Client: A tryptophan stands out in this site on my target, a DUF1064 domain-containing protein from Nitrosococcus wardiae.

The target sequence is: MNKTEKRYAQILEAKRKAGEIKDWKFESINLQLSKPDKAAKQKGTYYRTDFIVITDCIEIHEVKGGFIMEDADLKFKIAREMYPWFRFVMMQYKKGNWLRVR

My starting 81-residue minibinder is: MSVYDRLFDLIDKLGDNLPPELYKSLLPIYRLSRAAGPDDPPYIVLREDILEDIIDLMLRIAEEYARDDRDDRDRDRDRDR

Consultant: That is target Trp85, which lies with Phe86 against the binder's second helix. A short binder strand pairs with the target around Asn30, and the loop before it reaches target Lys35 and Lys38. All structures and outcomes here are computed predictions, untested by experiment.

Client: What would you expect from p.Leu22Val/p.Pro41Leu/p.Val45Ile in the binder?

Consultant: Expect much weaker binding. Originally, Leu22 rests on target Cys57, Pro41 on target Pro36, and Val45 on target Tyr46. The variant has no reliable bound arrangement, so the damage cannot be traced to one mutation.

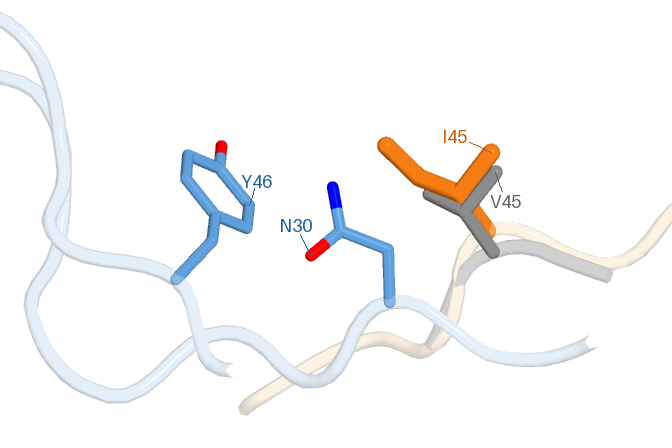
Binder p.Val45Ile is shown by target Asn30 and Tyr46, with the old side chain gray, the new orange and target residues blue. In every panel, a dashed line is a polar contact in that particular model; only those that persist from model to model count as bonds in the text.

Client: How would you characterise the impact of p.Leu32Val/p.Asp40Gly/p.Leu57Met on the bound state?

Consultant: It is predicted to be greatly destabilised. Leu32 meets target Trp85, Asp40 pairs with target Lys35, and Leu57 touches target Ile54. Valine shortens the reach and glycine removes the charge, either of which may matter, but the variant's placement is uncertain.

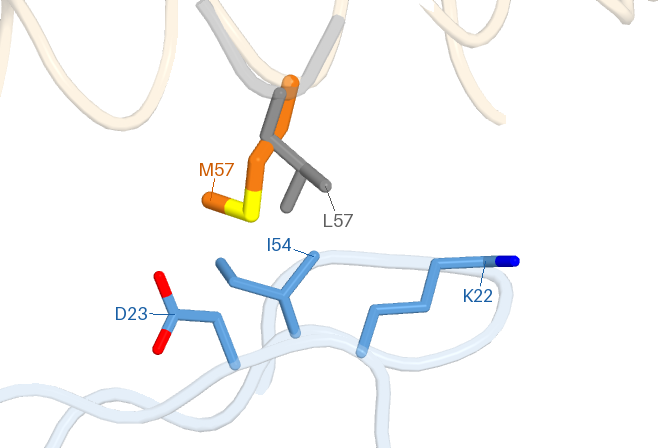
Binder p.Leu57Met is overlaid on the earlier pose, near target Lys22, Asp23 and Ile54.

Client: Following p.Pro41Asp/p.Leu46Met/p.Leu57His, how does the binder compare with the running best, still the starting design?

Consultant: It is predicted to bind worse. Asp41 only grazes target Pro36, while Met46 keeps leucine's contact with target Ile29. In the third helix, His57 trades nonpolar packing on target Ile54 for a hydrogen bond to target Asp23. Binder Asp40 also loses its salt bridge, so the new bond may be too little compensation.

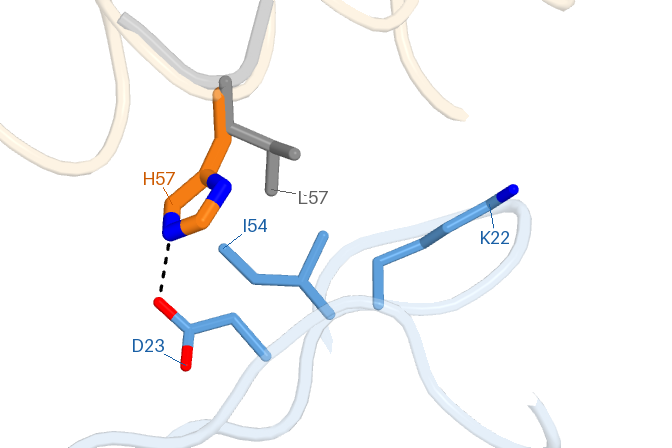
Binder p.Leu57His is shown with target Lys22, Asp23 and Ile54.

Client: Evaluate the effect of p.Asp40Tyr/p.Tyr43Trp/p.Leu46Gln on affinity.

Consultant: Predicted affinity drops sharply. The carboxylate of Asp40 and the side chain of Tyr43 both engage target Lys35, and both go. Glutamine also puts a polar group where leucine covers target Ile29. These are plausible costs, though no dependable complex emerges to check them.

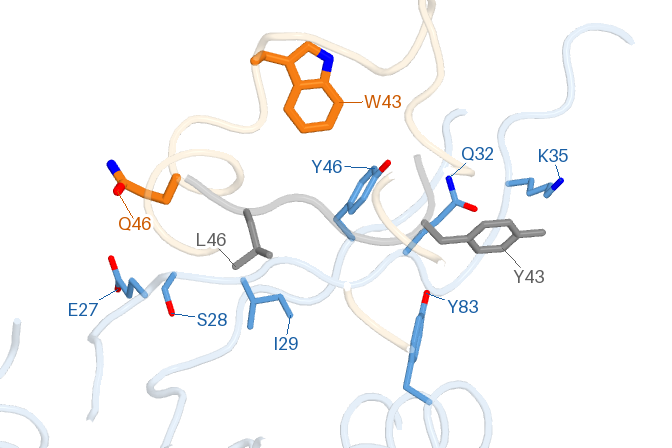
Binder p.Tyr43Trp/p.Leu46Gln is overlaid on the earlier pose, near target Ile29, Gln32, Lys35 and Tyr83.

Client: Is the p.Pro28Phe/p.Pro41Val/p.Tyr43Trp variant a poorer binder than the running best?

Consultant: Yes, far poorer in the prediction, with no convincing fit. Pro28 and Pro41 sit against target Trp85 and Pro36 respectively. Replacing them alters both shape and backbone freedom, while Trp43 adds bulk beside target Gln32. Their effects cannot be separated.

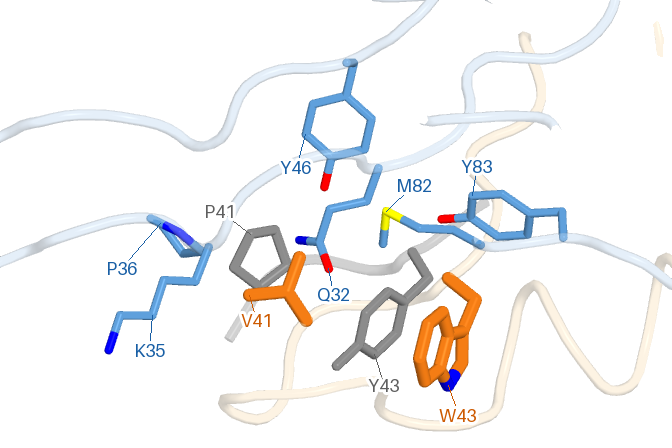
Binder p.Tyr43Trp/p.Pro41Val is shown near target Gln32, Lys35, Pro36 and Tyr83.

Client: What would you expect from p.Leu22Trp/p.Pro41Leu?

Consultant: Expect much weaker binding. Leu22 makes a backbone hydrogen bond to target Asp56, and a bulky indole might disturb that close approach. Losing Pro41 might loosen the loop. Both are guesses, since the variant cannot be placed with confidence.

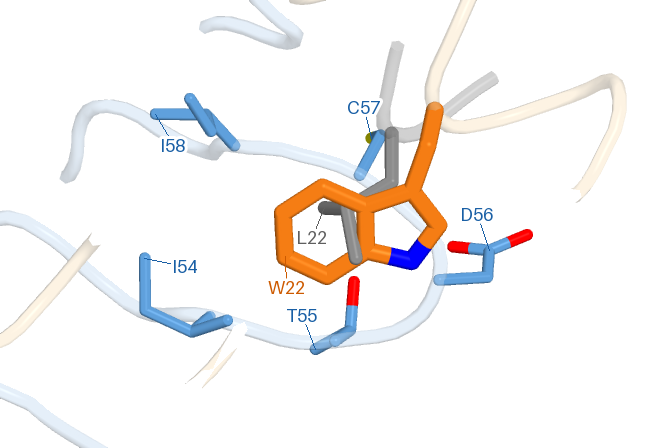
Binder p.Leu22Trp is shown near target Asp56, Cys57 and Ile58.

Client: How does p.Glu21Arg/p.Tyr43Ala affect the bound state?

Consultant: The modelled bound state is stabilised, making this the running best. Ala43 gives up tyrosine's side-chain contacts with target Gln32 and Lys35 but keeps its backbone hydrogen bonds to target Gln32 and Tyr83, suggesting the ring is dispensable. In the second helix, Arg21 packs against target Cys57, which glutamate only brushes, yet brings positive charge near target Arg87. The contacts do not clearly explain the gain.

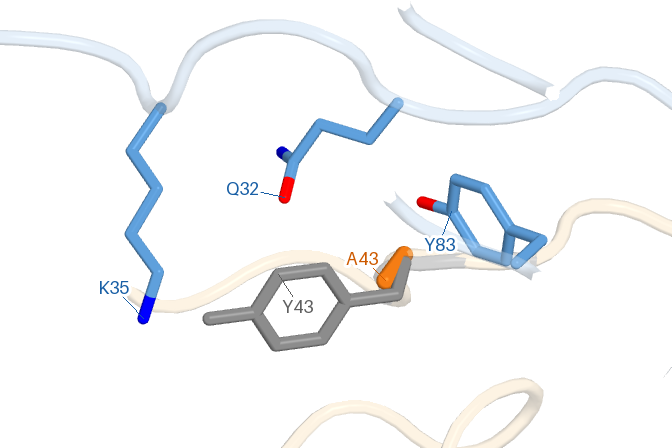
Binder p.Tyr43Ala is shown with target Gln32, Lys35 and Tyr83.

Client: With p.Ser25Thr/p.Ile29Val/p.Pro41Ile added, how does it compare with that running best?

Consultant: It is predicted to bind far worse. Thr25 keeps serine's hydrogen bond to the target Trp85 backbone, Val29 still reaches target Phe86, and Ile41 shifts from target Pro36 to Tyr46. However, binder Asp39 loses its salt bridge to target Lys38, and Ala43 its bond to target Tyr83, suggesting a displaced loop.

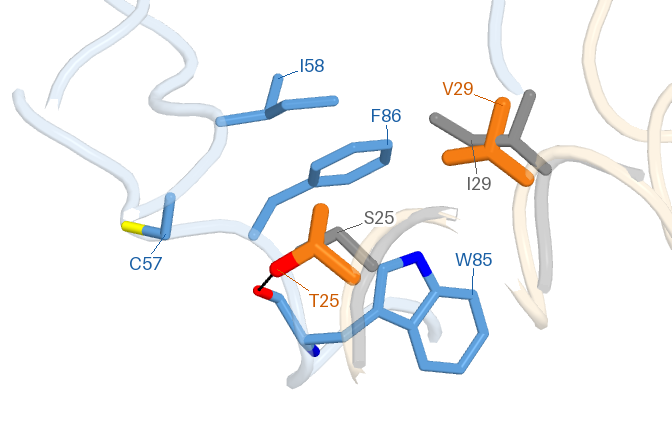
Binder p.Ser25Thr/p.Ile29Val is shown near target Ile58, Trp85 and Phe86.

Client: Evaluate the effect of p.Arg21Ile/p.Asp40Tyr on affinity.

Consultant: Computed affinity falls steeply. Ile21 lies against target Asp56 and Cys57 without arginine's charge conflict, while Tyr40 loses aspartate's marginal contact with target Lys35. Removing an acid near target lysines may hurt, but these small contact changes hardly explain so large a loss.

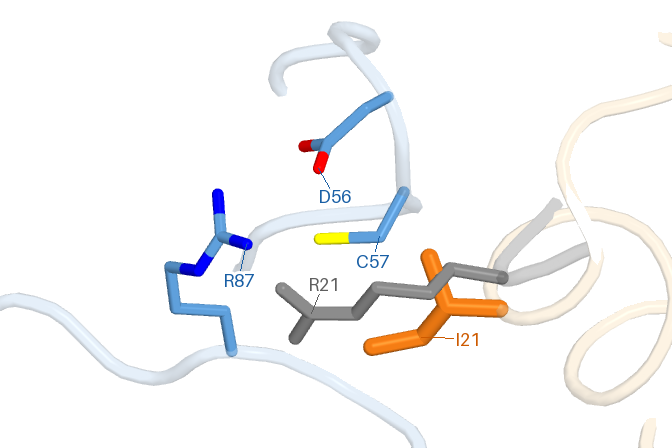
Binder p.Arg21Ile is shown with target Asp56, Cys57 and Arg87.

Client: Is p.Asp39Trp/p.Pro41Phe a poorer binder than the running best?

Consultant: Yes, it is predicted to be much poorer. Tryptophan cannot replace the salt bridge from Asp39 to target Lys38, and phenylalanine lacks proline's backbone restraint beside target Pro36. With no trustworthy complex, those remain possible causes.

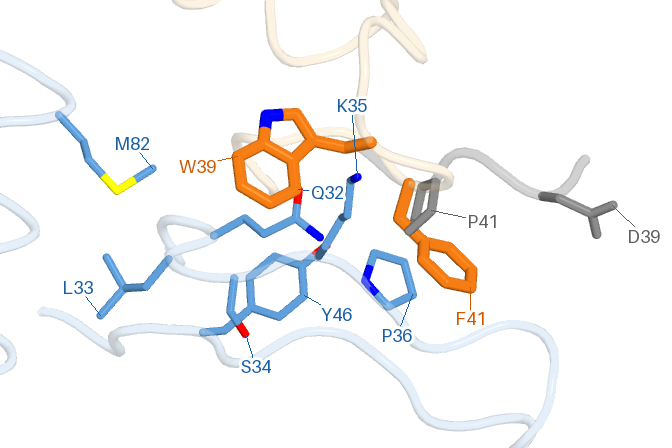
Binder p.Asp39Trp/p.Pro41Phe is shown near target Gln32, Lys35, Pro36 and Tyr46.

Client: What would you expect from p.Arg47Tyr/p.Ile61Phe?

Consultant: Expect weaker binding, likely. Tyr47 settles against target Glu27 and Ser28, which arginine only skims, and adds a backbone hydrogen bond to Ser28. Phe61 retains isoleucine's contact with target Lys22. Elsewhere, binder Ser25 loses its packing on target Ile58 and its bond to target Trp85, so a local gain may carry a distant cost.

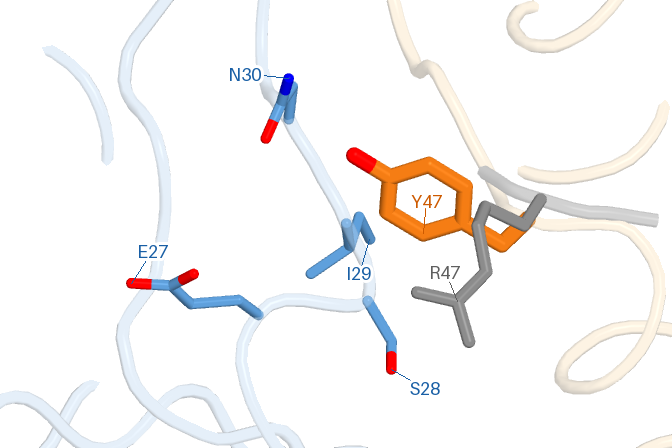
Binder p.Arg47Tyr is shown with target Glu27, Ser28, Ile29 and Asn30.

Client: How would you characterise the bound state after p.Pro28Met/p.Leu46Ile/p.Asp72Gly?

Consultant: It is predicted to be stabilised, and all three mutations join the running best. Met28 and Ile46 keep their predecessors' partners, target Trp85 and Ile29, while position 72 makes no lasting contact either way. Binder Pro19 gains contact with target Asp56, and Ser25 with target Phe86, though some other packing is lost. Methionine may suit the helix better than proline and mould to the indole, but this round does not isolate it.

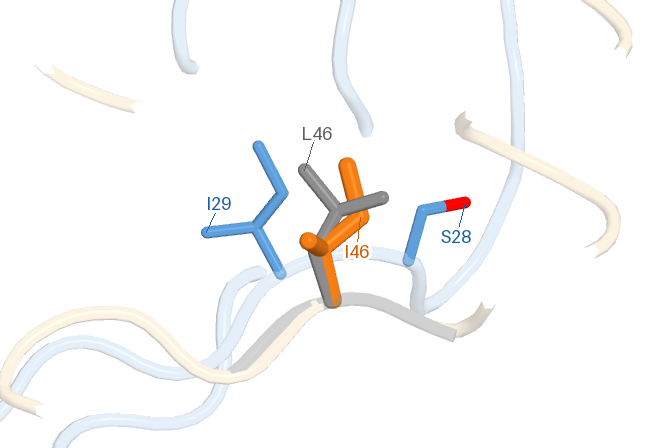
Binder p.Leu46Ile is shown with target Ser28 and Ile29.

Client: Following p.Arg21Tyr/p.Ile29Val/p.Ile44Arg, how does the binder compare?

Consultant: It is predicted to bind far worse than the running best, and its position is unresolved. Ile44, on the binder's strand, nestles among target Leu31, Tyr83 and Phe86, where burying arginine would probably be costly. Tyr21 by target Cys57 and the smaller Val29 by target Phe86 could also contribute.

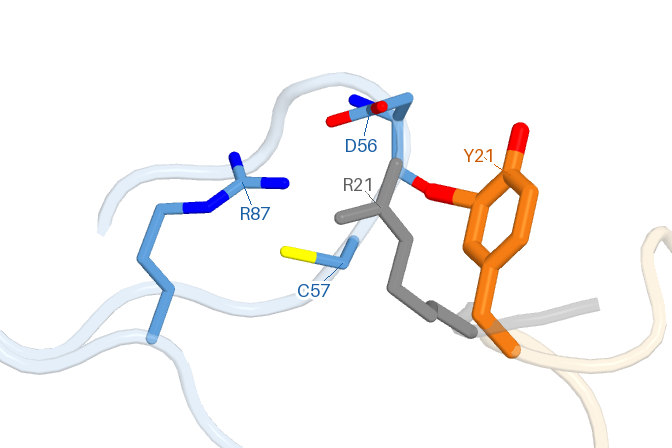
Binder p.Arg21Tyr is shown with target Asp56, Cys57 and Arg87.

Client: Evaluate the effect of p.Ile29Lys/p.Asp39Ala on affinity.

Consultant: Predicted affinity decreases greatly, with no credible docking. Binder Ile29 covers target Phe86, a nonpolar surface unlikely to welcome lysine's charge. Asp39 only brushes target Pro36 in the running best, so I suspect Lys29 more, without proof.

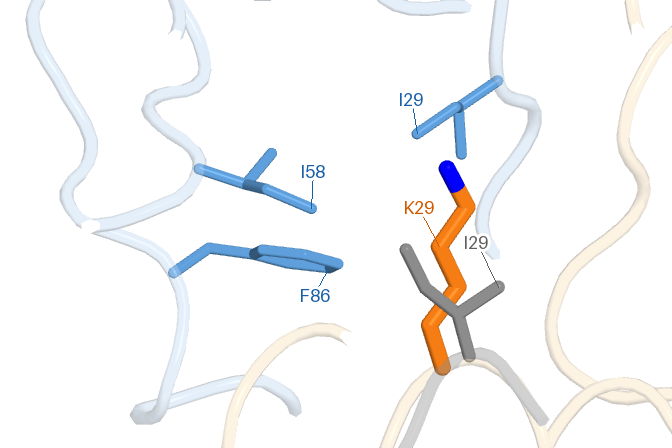
Binder p.Ile29Lys is shown with target Ile29, Ile58 and Phe86.

Client: Is p.Arg21Glu/p.Arg73Gly a poorer binder than the running best?

Consultant: No, it is predicted to be about equivalent, and is not carried forward. Glu21 still touches target Cys57 and turns the repulsion with target Arg87 into a salt bridge, but now sits near the like charge of target Asp56. Those effects may cancel. Position 73 has no steady partner before or after.

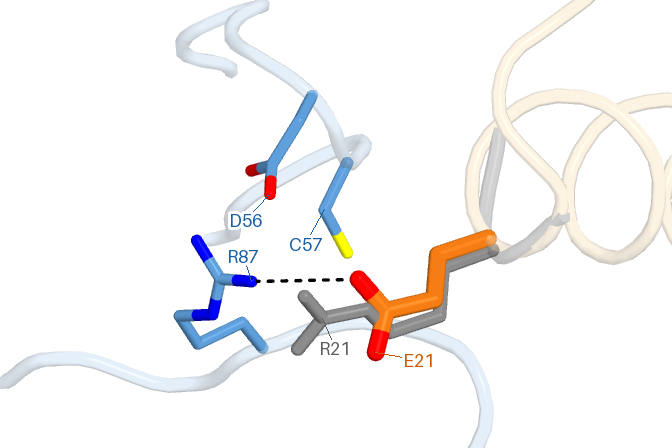
Binder p.Arg21Glu is shown with target Asp56, Cys57 and Arg87.

Client: What would you expect from p.Arg21Glu/p.Val45Tyr/p.Asp53Thr?

Consultant: Expect stronger binding, probably, and this becomes the running best. Tyr45 keeps valine's backbone bond to target Asn30 and offers target Tyr46 an aromatic ring. Thr53 gives up a salt bridge to target Lys25 but packs against it and target Asp23. Glu21 makes the same trade as in the previous round, so the gain probably comes from Tyr45, Thr53 or both.

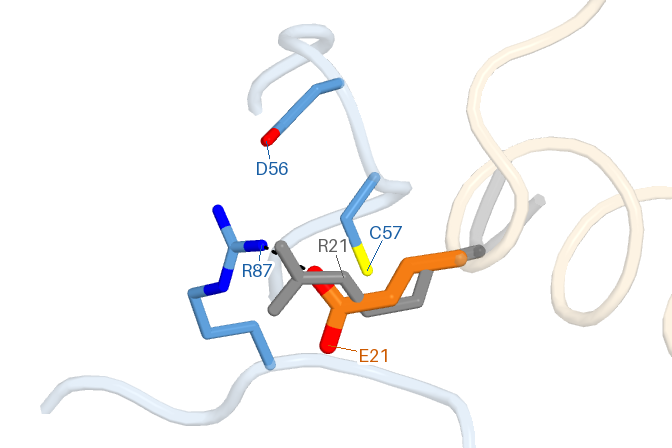
Binder p.Arg21Glu is shown in this variant beside target Asp56, Cys57 and Arg87.

Client: Which design is best overall?

Consultant: That one, predicted to bind far better than the start, with a confidently modelled interface. It carries p.Pro28Met/p.Tyr43Ala/p.Val45Tyr/p.Leu46Ile/p.Asp53Thr/p.Asp72Gly, with position 21 back to glutamate.

Its sequence is: MSVYDRLFDLIDKLGDNLPPELYKSLLMIYRLSRAAGPDDPPAIYIREDILETIIDLMLRIAEEYARDDRDGRDRDRDRDR

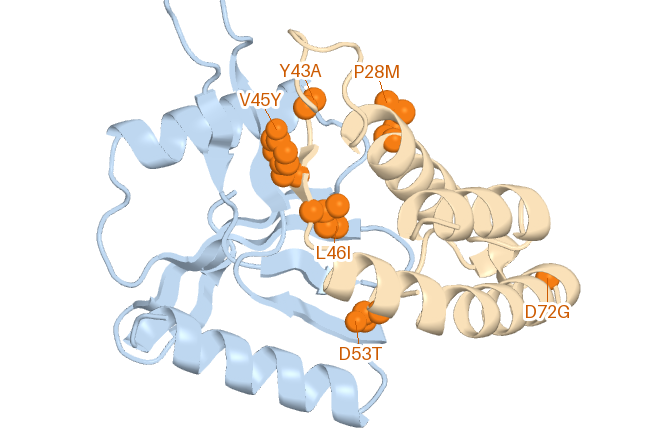
The final complex shows the target in pale blue and the binder in pale orange, with side chains that differ from the start as orange spheres.

Client: What does this target want from a binder?

Consultant: The predictions favor nonpolar Met28, Ile29 and Leu32 around target Trp85 and Phe86, with Leu22 and a small Ser25 by target Ile58. They favor backbone pairing with target Gln32 and Asn30 through positions 43 and 45, where alanine and tyrosine respectively fit. Between those, hydrophobic Ile44 meets target Leu31, Tyr83 and Phe86. The preferred loop keeps Asp39 and Asp40 near target Lys38 and Lys35, while the third helix offers Thr53 to target Lys25 and Leu57 to target Ile54. Binder position 21 accepts either charge.

The predictions argue against putting charge at binder positions 29 or 44, removing the loop's acids, or replacing Leu22 or Pro41. Every variant doing so fares worse, though always alongside other mutations, so each warning is an inference.